Designing a nanobody against an Hpt domain-containing protein

The target is an Hpt domain-containing protein from Litoreibacter albidus: MTQTSAVQIGLERIKLRFLSQLDDKLDLLELQLDQLLIPQKRANAMRAIQAEAHKISGTAPVIGLPELGSVAATVDTAIAGLSASAMTESVTRRLQAQVELLLETGALAVQGMSPDQ

The starting nanobody, numbered sequentially along its chain: DVQLQESGGGLVQAGGSLRLSCAASGSLLGILRVGWWRQAPGKEREFVARILLLSNIRLADSVKGRFTISIDSAENTLALQMNRLKPEDTAVYYCFASRNEDYWGQGTQVTVSS

Computed backbone of the complex, before any changes:
């Protein structure tokens, strides 16, 4: 009981810290999403988006946000298979849509709503 | 498909105010982001303000406290109230909307004189 209580308290602290930072993470994702449209900035934007998506995918499931984690993992995986120099219009739009879904899912989590209800 | 048309631009003295309007021809329901970007001569287009999910507002740091963004979903219009205008606010202002695709207006010129 005592060790289980300590784990639960630790997870709540991680959850509270994650949610308190999530707006900033979503702002960073949004700024980088807009940079995907600019060929000269695309490579850096992809790396920045992947880094944030990777962090979200690792933390969100553990703290009770599995849909957010799944959407973030999809973005992380999608970028891992891409090169900025090989991005076509259709591939870029598909990635933009995936990042937009991540933004939407994260914004609803901050509001206390799940997109999968 | 959404078609966007800006209005309300013009010439104004520093310290003055302008209100930009953006009329949408399609529904803004289901759009993820609606907002304003601007482009000064010789500069890259820069973010000004947007509404996410029709409720979450973000403003660029350079305009916080001076600009207000709002949406009238019944009228399908987006507004940007610009107060305490500065010469560096001089730009073409573009209405913007996105969900899977980006929709841009034609732009409206704002000129702030010293």
């Amino acid at each position: 009981m005592t060790q289980t209580s300590a784990v639960q308290i630790g997870l709540e602290r991680i959850k509270l810290r994650f949610l308190s930072q999530l707006d900033d993470k979503l702002d960073l994702l949004e700024l980088q999403l807009d940079q995907l449209l600019i060929p000269q900035k695309r490579a850096n934007a992809m790396r920045a988006i992947q880094a944030e998506a990777h962090k979200i995918s690792g933390t969100a499931p553990v703290i009770g946000l599995p849909e957010l984690g799944s959407v973030a993992a999809t973005v992380d995986t999608a970028i891992a298979g891409l090169s900025a120099s090989a991005m076509t219009e259709s591939v870029t739009r598909r990635l933009q849509a995936q990042v937009e879904l991540l933004l939407e899912t994260g914004a609803l989590a901050v509001q206390g709503m799940s997109p999968d209800q | 498909d959404v078609q966007l048309q800006e209005s309300g631009g013009g010439l104004v003295q520093a310290g003055g105010s302008l209100r930009l309007s953006c009329a949408a021809s399609g529904s803004l329901l289901g759009i993820l982001r609606v907002g304003w970007w601007r482009q000064a001569p010789g500069k890259e287009r820069e973010f000004v303000a947007r509404i996410l999910l029709l409720s979450n507002i973000r403003l660029a740091d350079s305009v916080k406290g001076r600009f207000t963004i709002s949406i009238d979903s019944a009228e399908n219009t987006l507004a940007l109230q610009m107060n305490r205008l500065k010469p560096e606010d001089t730009a073409v202002y573009y209405c913007f909307a996105s969900r899977n695709e980006d929709y841009w207006g034609q732009g409206t010129q704002v000129t702030v004189s010293s």

All structures and binding changes here are computed predictions, not laboratory measurements.

1. Q: Is predicted binding better after L52I, or not? A: It is much worse. The binder's Leu52, in CDR2, only grazes the target's Ala107, and with isoleucine the nanobody cannot be placed reliably. Branching nearer the backbone might disturb this loop, but so faint a contact does not explain the loss. The starting design remains the parent sequence, the best so far and the basis for the next variant.

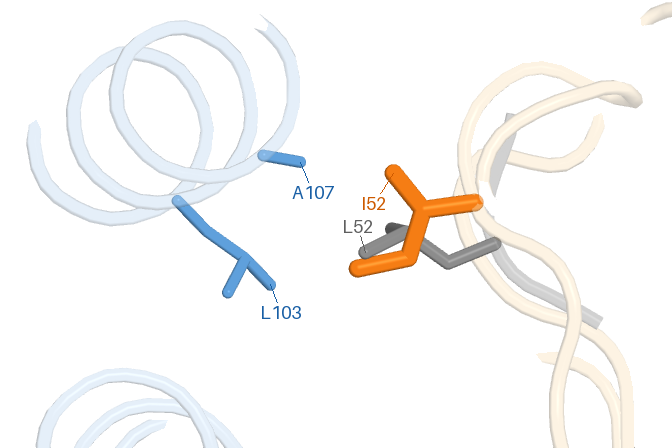
L52I near the target's Leu103 and Ala107, with the old side chain gray, the new one orange and target residues blue. Here and below, any dashes link polar atoms that lie close in one sampled model; a bond that most other predictions lack is treated as absent in the text.

2. Q: What is the expected effect of R58G/E101K on binding? A: It is expected to diminish binding sharply. The binder's Arg58, in CDR2, forms salt bridges with the target's Asp27 and Glu30, while its Glu101, in CDR3, brushes the target's Arg93. Glycine removes the bridging charge, and lysine could bring a like charge near Arg93. Either may explain why no dependable complex emerges, and neither swap is kept.

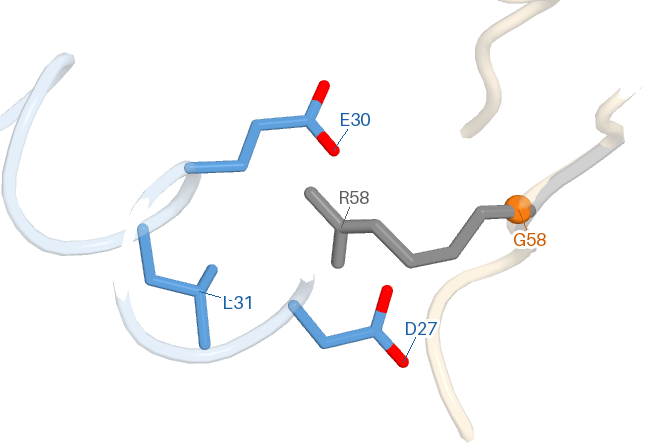
R58G laid onto the earlier design's pose, with the target's Asp27, Glu30 and Leu31.

3. Q: Does L52M/N100D render the binder less effective in the prediction? A: Yes, less effective. The binder's Met52 makes only glancing contact with the target's Leu103 and Ala107. In CDR3, Asp100 keeps the backbone hydrogen bond that Asn100 makes to the target's Glu100, but sets a negative charge beside that glutamate. Repulsion is a plausible cause, though the swaps are not tested separately. Both are dropped.

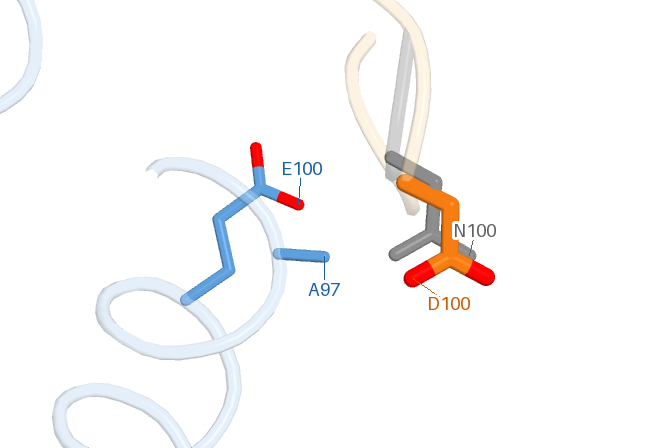
N100D beside the target's Ala97 and Glu100.

4. Q: If R33Y went into the binder, would the modelled complex be more or less stable? A: Far less stable. Arg33, in CDR1, lies against the target's Glu30 and pairs its charge with Glu30 and Asp34. Tyrosine offers bulk without charge, and the binder's position becomes uncertain. This acidic patch seems to need a positive partner, so Arg33 stays.

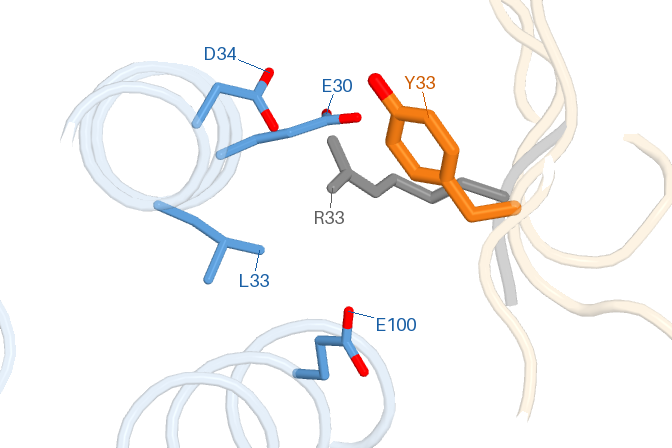
R33Y laid onto the earlier design's pose, with the target's Glu30, Leu33, Asp34 and Glu100.

5. Q: By the computed estimate, does N56S/R58S strengthen, weaken or preserve binding? A: It weakens it. In the parent sequence, CDR2's Asn56 hydrogen-bonds to the target's Gln111, and Arg58 bridges to Asp27 and Glu30. Serine is short and uncharged, so it probably replaces neither interaction, although the variant's structure is too uncertain to tell. It is set aside.

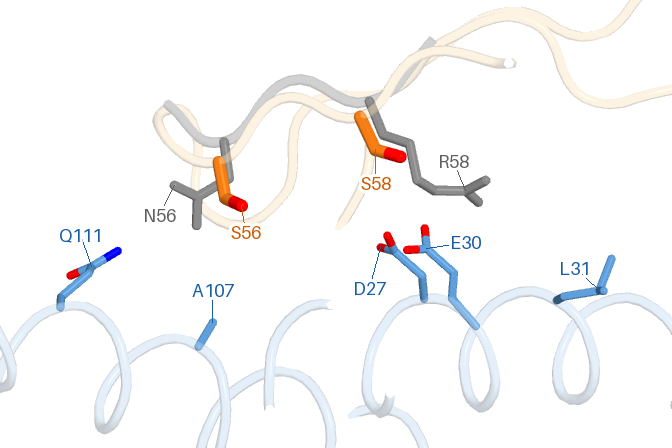
N56S/R58S with the target's Asp27, Glu30, Leu31, Ala107 and Gln111.

6. Q: Is predicted binding better after N56Y/N100G, or not? A: Better, yes. The binder's Tyr56 rests against the target's Gln111, trading a hydrogen bond for packing. Gly100 keeps the backbone hydrogen bond to the target's Glu100, which evidently does not need the asparagine side chain. The ring's broader surface or glycine's flexibility could account for the gain. This variant becomes the parent sequence.

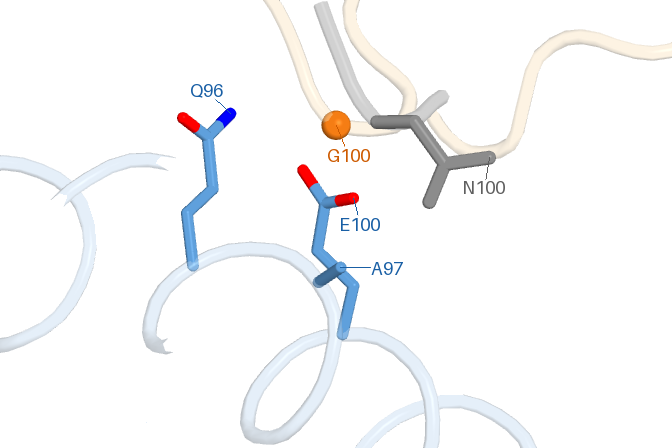
N100G beside the target's Gln96, Ala97 and Glu100.

7. Q: What is the expected effect of L53A/S55V on binding? A: It is expected to enhance binding. In CDR2, Leu53 lies against the target's Glu104 and Leu108, whereas Ala53 keeps only Glu104. Ser55 has no stable partner, but Val55 nestles against the target's Ala107 and Gln111. The binder's Leu52 now settles on Ala107, and its Tyr56 leaves Gln111 for the target's Asp23 and Leu26. Framework contacts disappear, from Trp37 to the target's Asp34 and from Glu44 to its Lys41. Together, the swaps appear to reseat CDR2 more snugly, and both are carried forward.

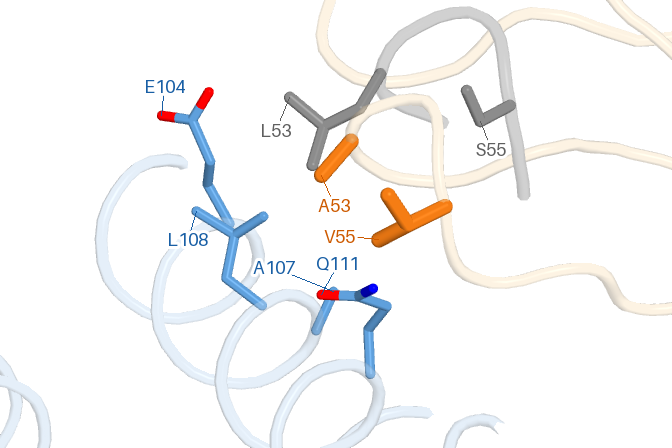
L53A/S55V with the target's Glu104, Ala107, Leu108 and Gln111.

8. Q: Does R50S/R99Y render the binder less effective in the prediction? A: Yes, much less effective. CDR2's Arg50 forms a salt bridge with the target's Glu30, and CDR3's Arg99 does so with its Glu104. Both replacements are neutral, and no trustworthy binding arrangement is found. Lost charge pairing is the likely reason, with each swap's share unknown. The parent sequence stands.

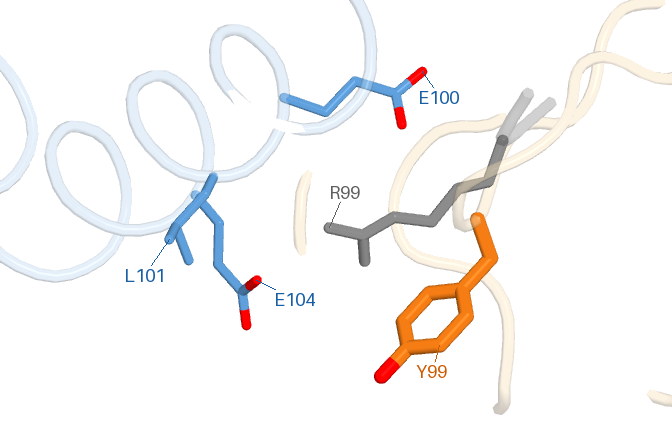
R99Y with the target's Glu100, Leu101 and Glu104.

9. Q: If R50K/R58Y went into the binder, would the modelled complex be more or less stable? A: Much less stable. Both binder arginines pair with the target's Glu30, and Arg58 also reaches Asp27. Lysine retains a positive charge while tyrosine does not, which makes R58Y the likelier cause, but the variant docks too uncertainly to confirm this. Neither swap is retained.

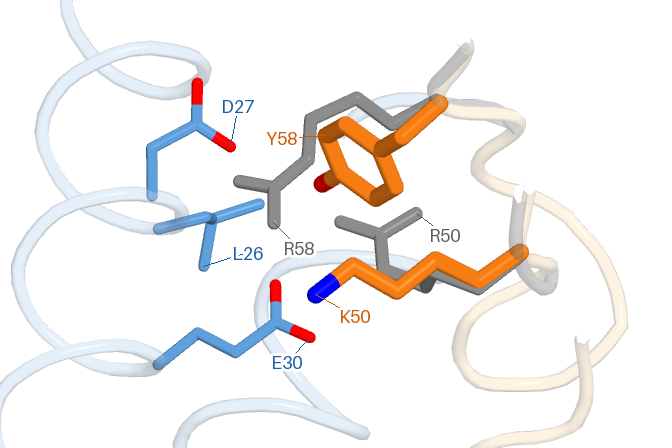
R50K/R58Y laid onto the earlier design's pose, with the target's Leu26, Asp27 and Glu30.

10. Q: By the computed estimate, does L32M/R99Y strengthen, weaken or preserve binding? A: It weakens it greatly. Leu32, in CDR1, leans on the target's Glu100 and Glu104, and the binder's Arg99 pairs with Glu104. No reliable complex is predicted with methionine and tyrosine there. Both variants containing R99Y fare badly, suggesting that this salt bridge matters, though each carries another swap. The parent sequence is unchanged.

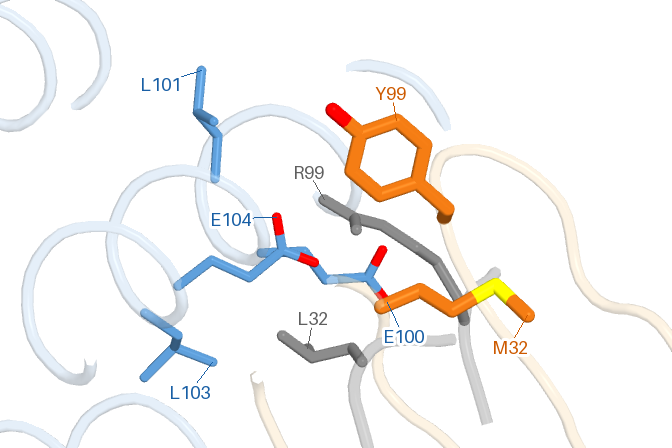
L32M/R99Y with the target's Glu100, Leu101, Leu103 and Glu104.

11. Q: Is predicted binding better after Y56R, or not? A: Yes, far better. The binder's Tyr56 hydrogen-bonds to the target's Asp23 and lies against Asp23 and Leu26. Arg56 forms salt bridges with Asp23 and Asp27, hydrogen-bonds to the Asp23 backbone, and stretches along Leu26 and Ala107. The binder's Arg50 also gains a bridge to Asp27. Arginine seems to suit this site because its carbon chain covers nonpolar surface while its charged tip reaches the aspartates. This is the new parent sequence.

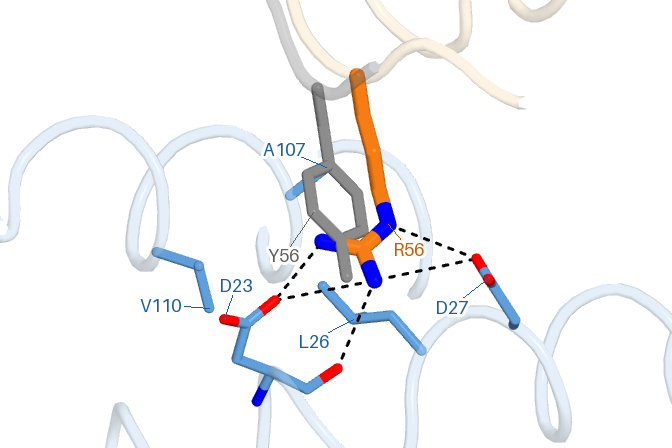
Y56R with the target's Asp23, Leu26, Asp27, Ala107 and Val110.

12. Q: What is the expected effect of R58V on binding? A: It is expected to diminish binding. The binder's Arg58 now bridges only to the target's Glu30. Valine gives that up and merely skims Asp27, while the binder's Leu52 loses its contact with the target's Leu103. This lone swap shows that Arg58 contributes, probably through charge and reach, and the arginine is kept.

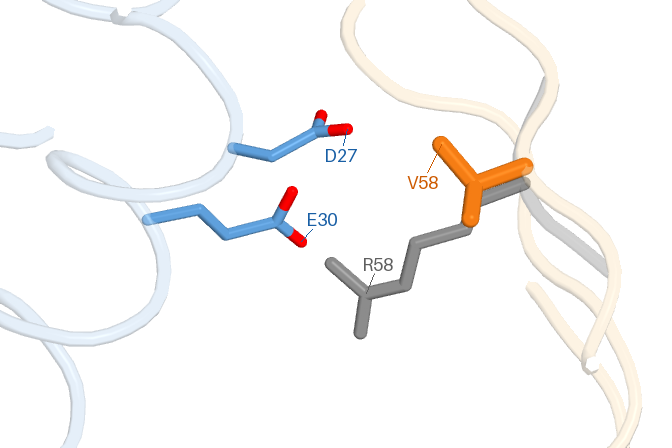
R58V beside the target's Asp27 and Glu30.

13. Q: Does L52F/V55G render the binder less effective in the prediction? A: Yes, by a wide margin. The binder's Leu52 sits against the target's Leu103 and Ala107, and Val55 now covers its Leu108 and Gln111. Phenylalanine may crowd the first site, while glycine leaves no side chain for the second. The resulting placement is unreliable, and both swaps are discarded.

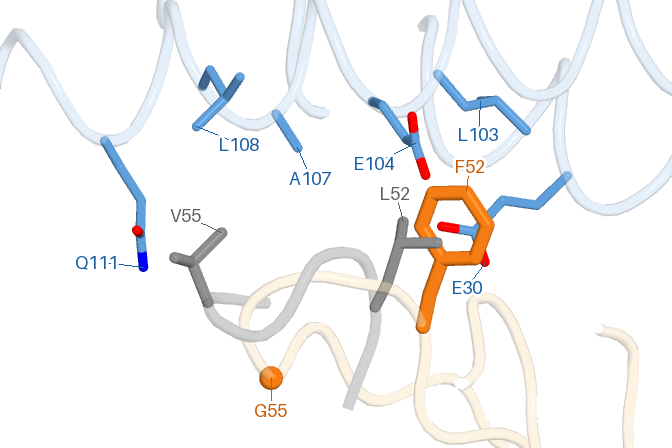
L52F/V55G with the target's Glu30, Leu103, Glu104, Ala107, Leu108 and Gln111.

14. Q: If A53G/R58D went into the binder, would the modelled complex be more or less stable? A: Far less stable. In the parent sequence, Ala53 now tucks against the target's Glu104 and Leu108, and Arg58 pairs with its Glu30. Glycine removes the packing methyl group, and aspartate would face an acidic patch with the same charge. Either could explain the lack of a well-defined complex. The variant goes no further.

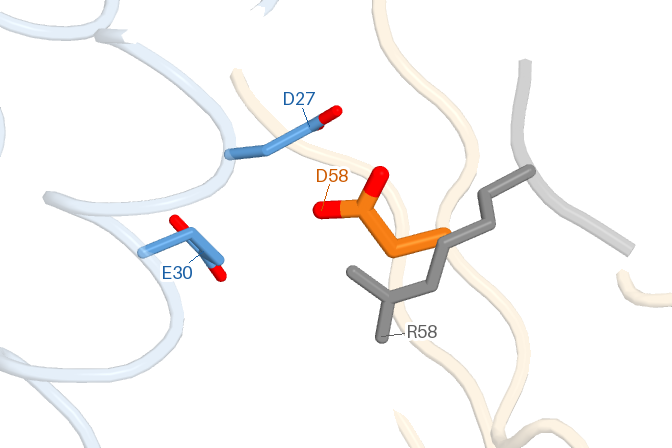
R58D beside the target's Asp27 and Glu30.

15. Q: By the computed estimate, does L32W/A53H strengthen, weaken or preserve binding? A: It weakens it severely. The binder's Leu32 and Ala53 both meet the target's Glu104, with Leu32 also touching Glu100 and Ala53 touching Leu108. Larger rings may not fit against this helix, though crowding is only an inference, since the variant has no convincing placement. The parent sequence is retained.

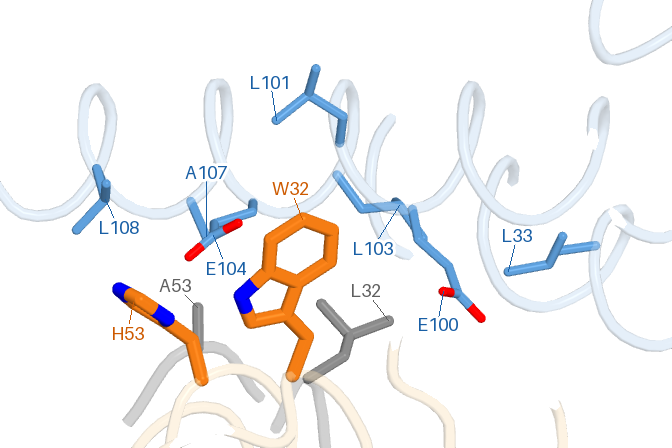
L32W/A53H with the target's Leu33, Glu100, Leu101, Leu103, Glu104, Ala107 and Leu108.

16. Q: Is predicted binding better after R50K/L52I, or not? A: Not better; it is about the same. The binder's Lys50 keeps the salt bridge to the target's Glu30 but loses Asp27, which Arg58 picks up. Ile52 holds the target's Leu103 but releases Ala107. L52I alone is very costly in the starting design, so its effect apparently depends on its surroundings, perhaps the remodelled CDR2 or the accompanying lysine. The parent sequence stays.

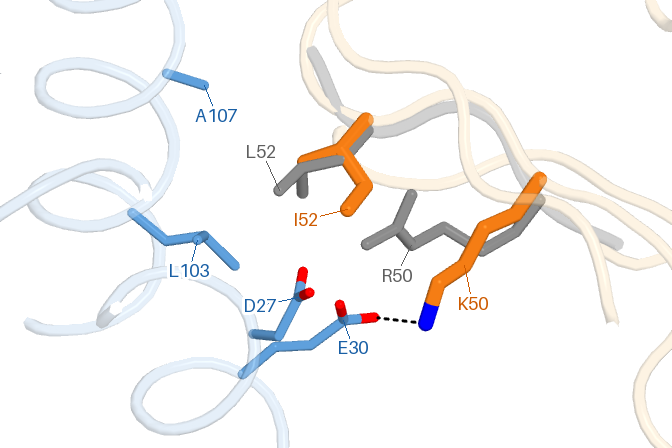
R50K/L52I with the target's Asp27, Glu30, Leu103 and Ala107.

The best design overall is variant 11, which carries L53A/S55V/N56R/N100G. It has a confidently modelled interface and is predicted to bind far better than the starting nanobody.

Its sequence: DVQLQESGGGLVQAGGSLRLSCAASGSLLGILRVGWWRQAPGKEREFVARILALVRIRLADSVKGRFTISIDSAENTLALQMNRLKPEDTAVYYCFASRGEDYWGQGTQVTVSS

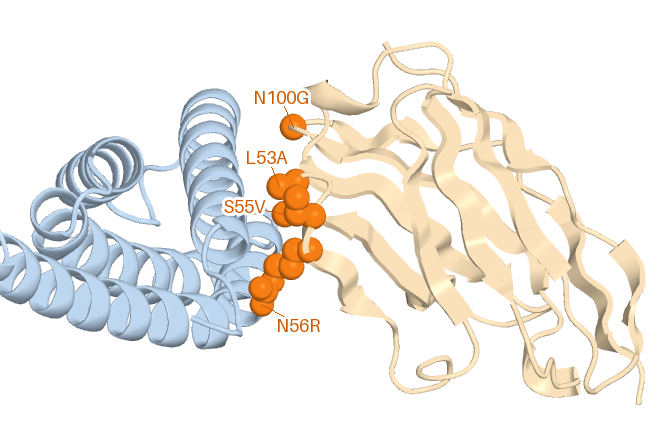
The whole final complex, with the target pale blue, the binder pale orange and side chains that differ from the start as orange spheres.

The predictions favor long, positively charged side chains facing this target's acidic helices. Binder arginines at 33, 50, 56 and 58 serve the target's Asp23, Asp27, Glu30 and Asp34, and Arg99 serves its Glu104. Single swaps support positions 33, 56 and 58, while the evidence for 50 and 99 comes from paired swaps. Lysine appears tolerable at 50, at least alongside Ile52.

They also favor modest nonpolar side chains along the target helix running from Glu100 to Gln111: the binder's Leu32, Leu52, Ala53 and Val55. Binder position 100 contributes through its backbone, hydrogen-bonding to the target's Gln96 and Glu100, and glycine suffices there.

The predictions argue against neutralizing the interface arginines. With less certainty, because these swaps come in pairs, they also disfavor acidic residues at binder positions 58 and 100, bulky rings at 32, 52 and 53, and glycine at 53 and 55.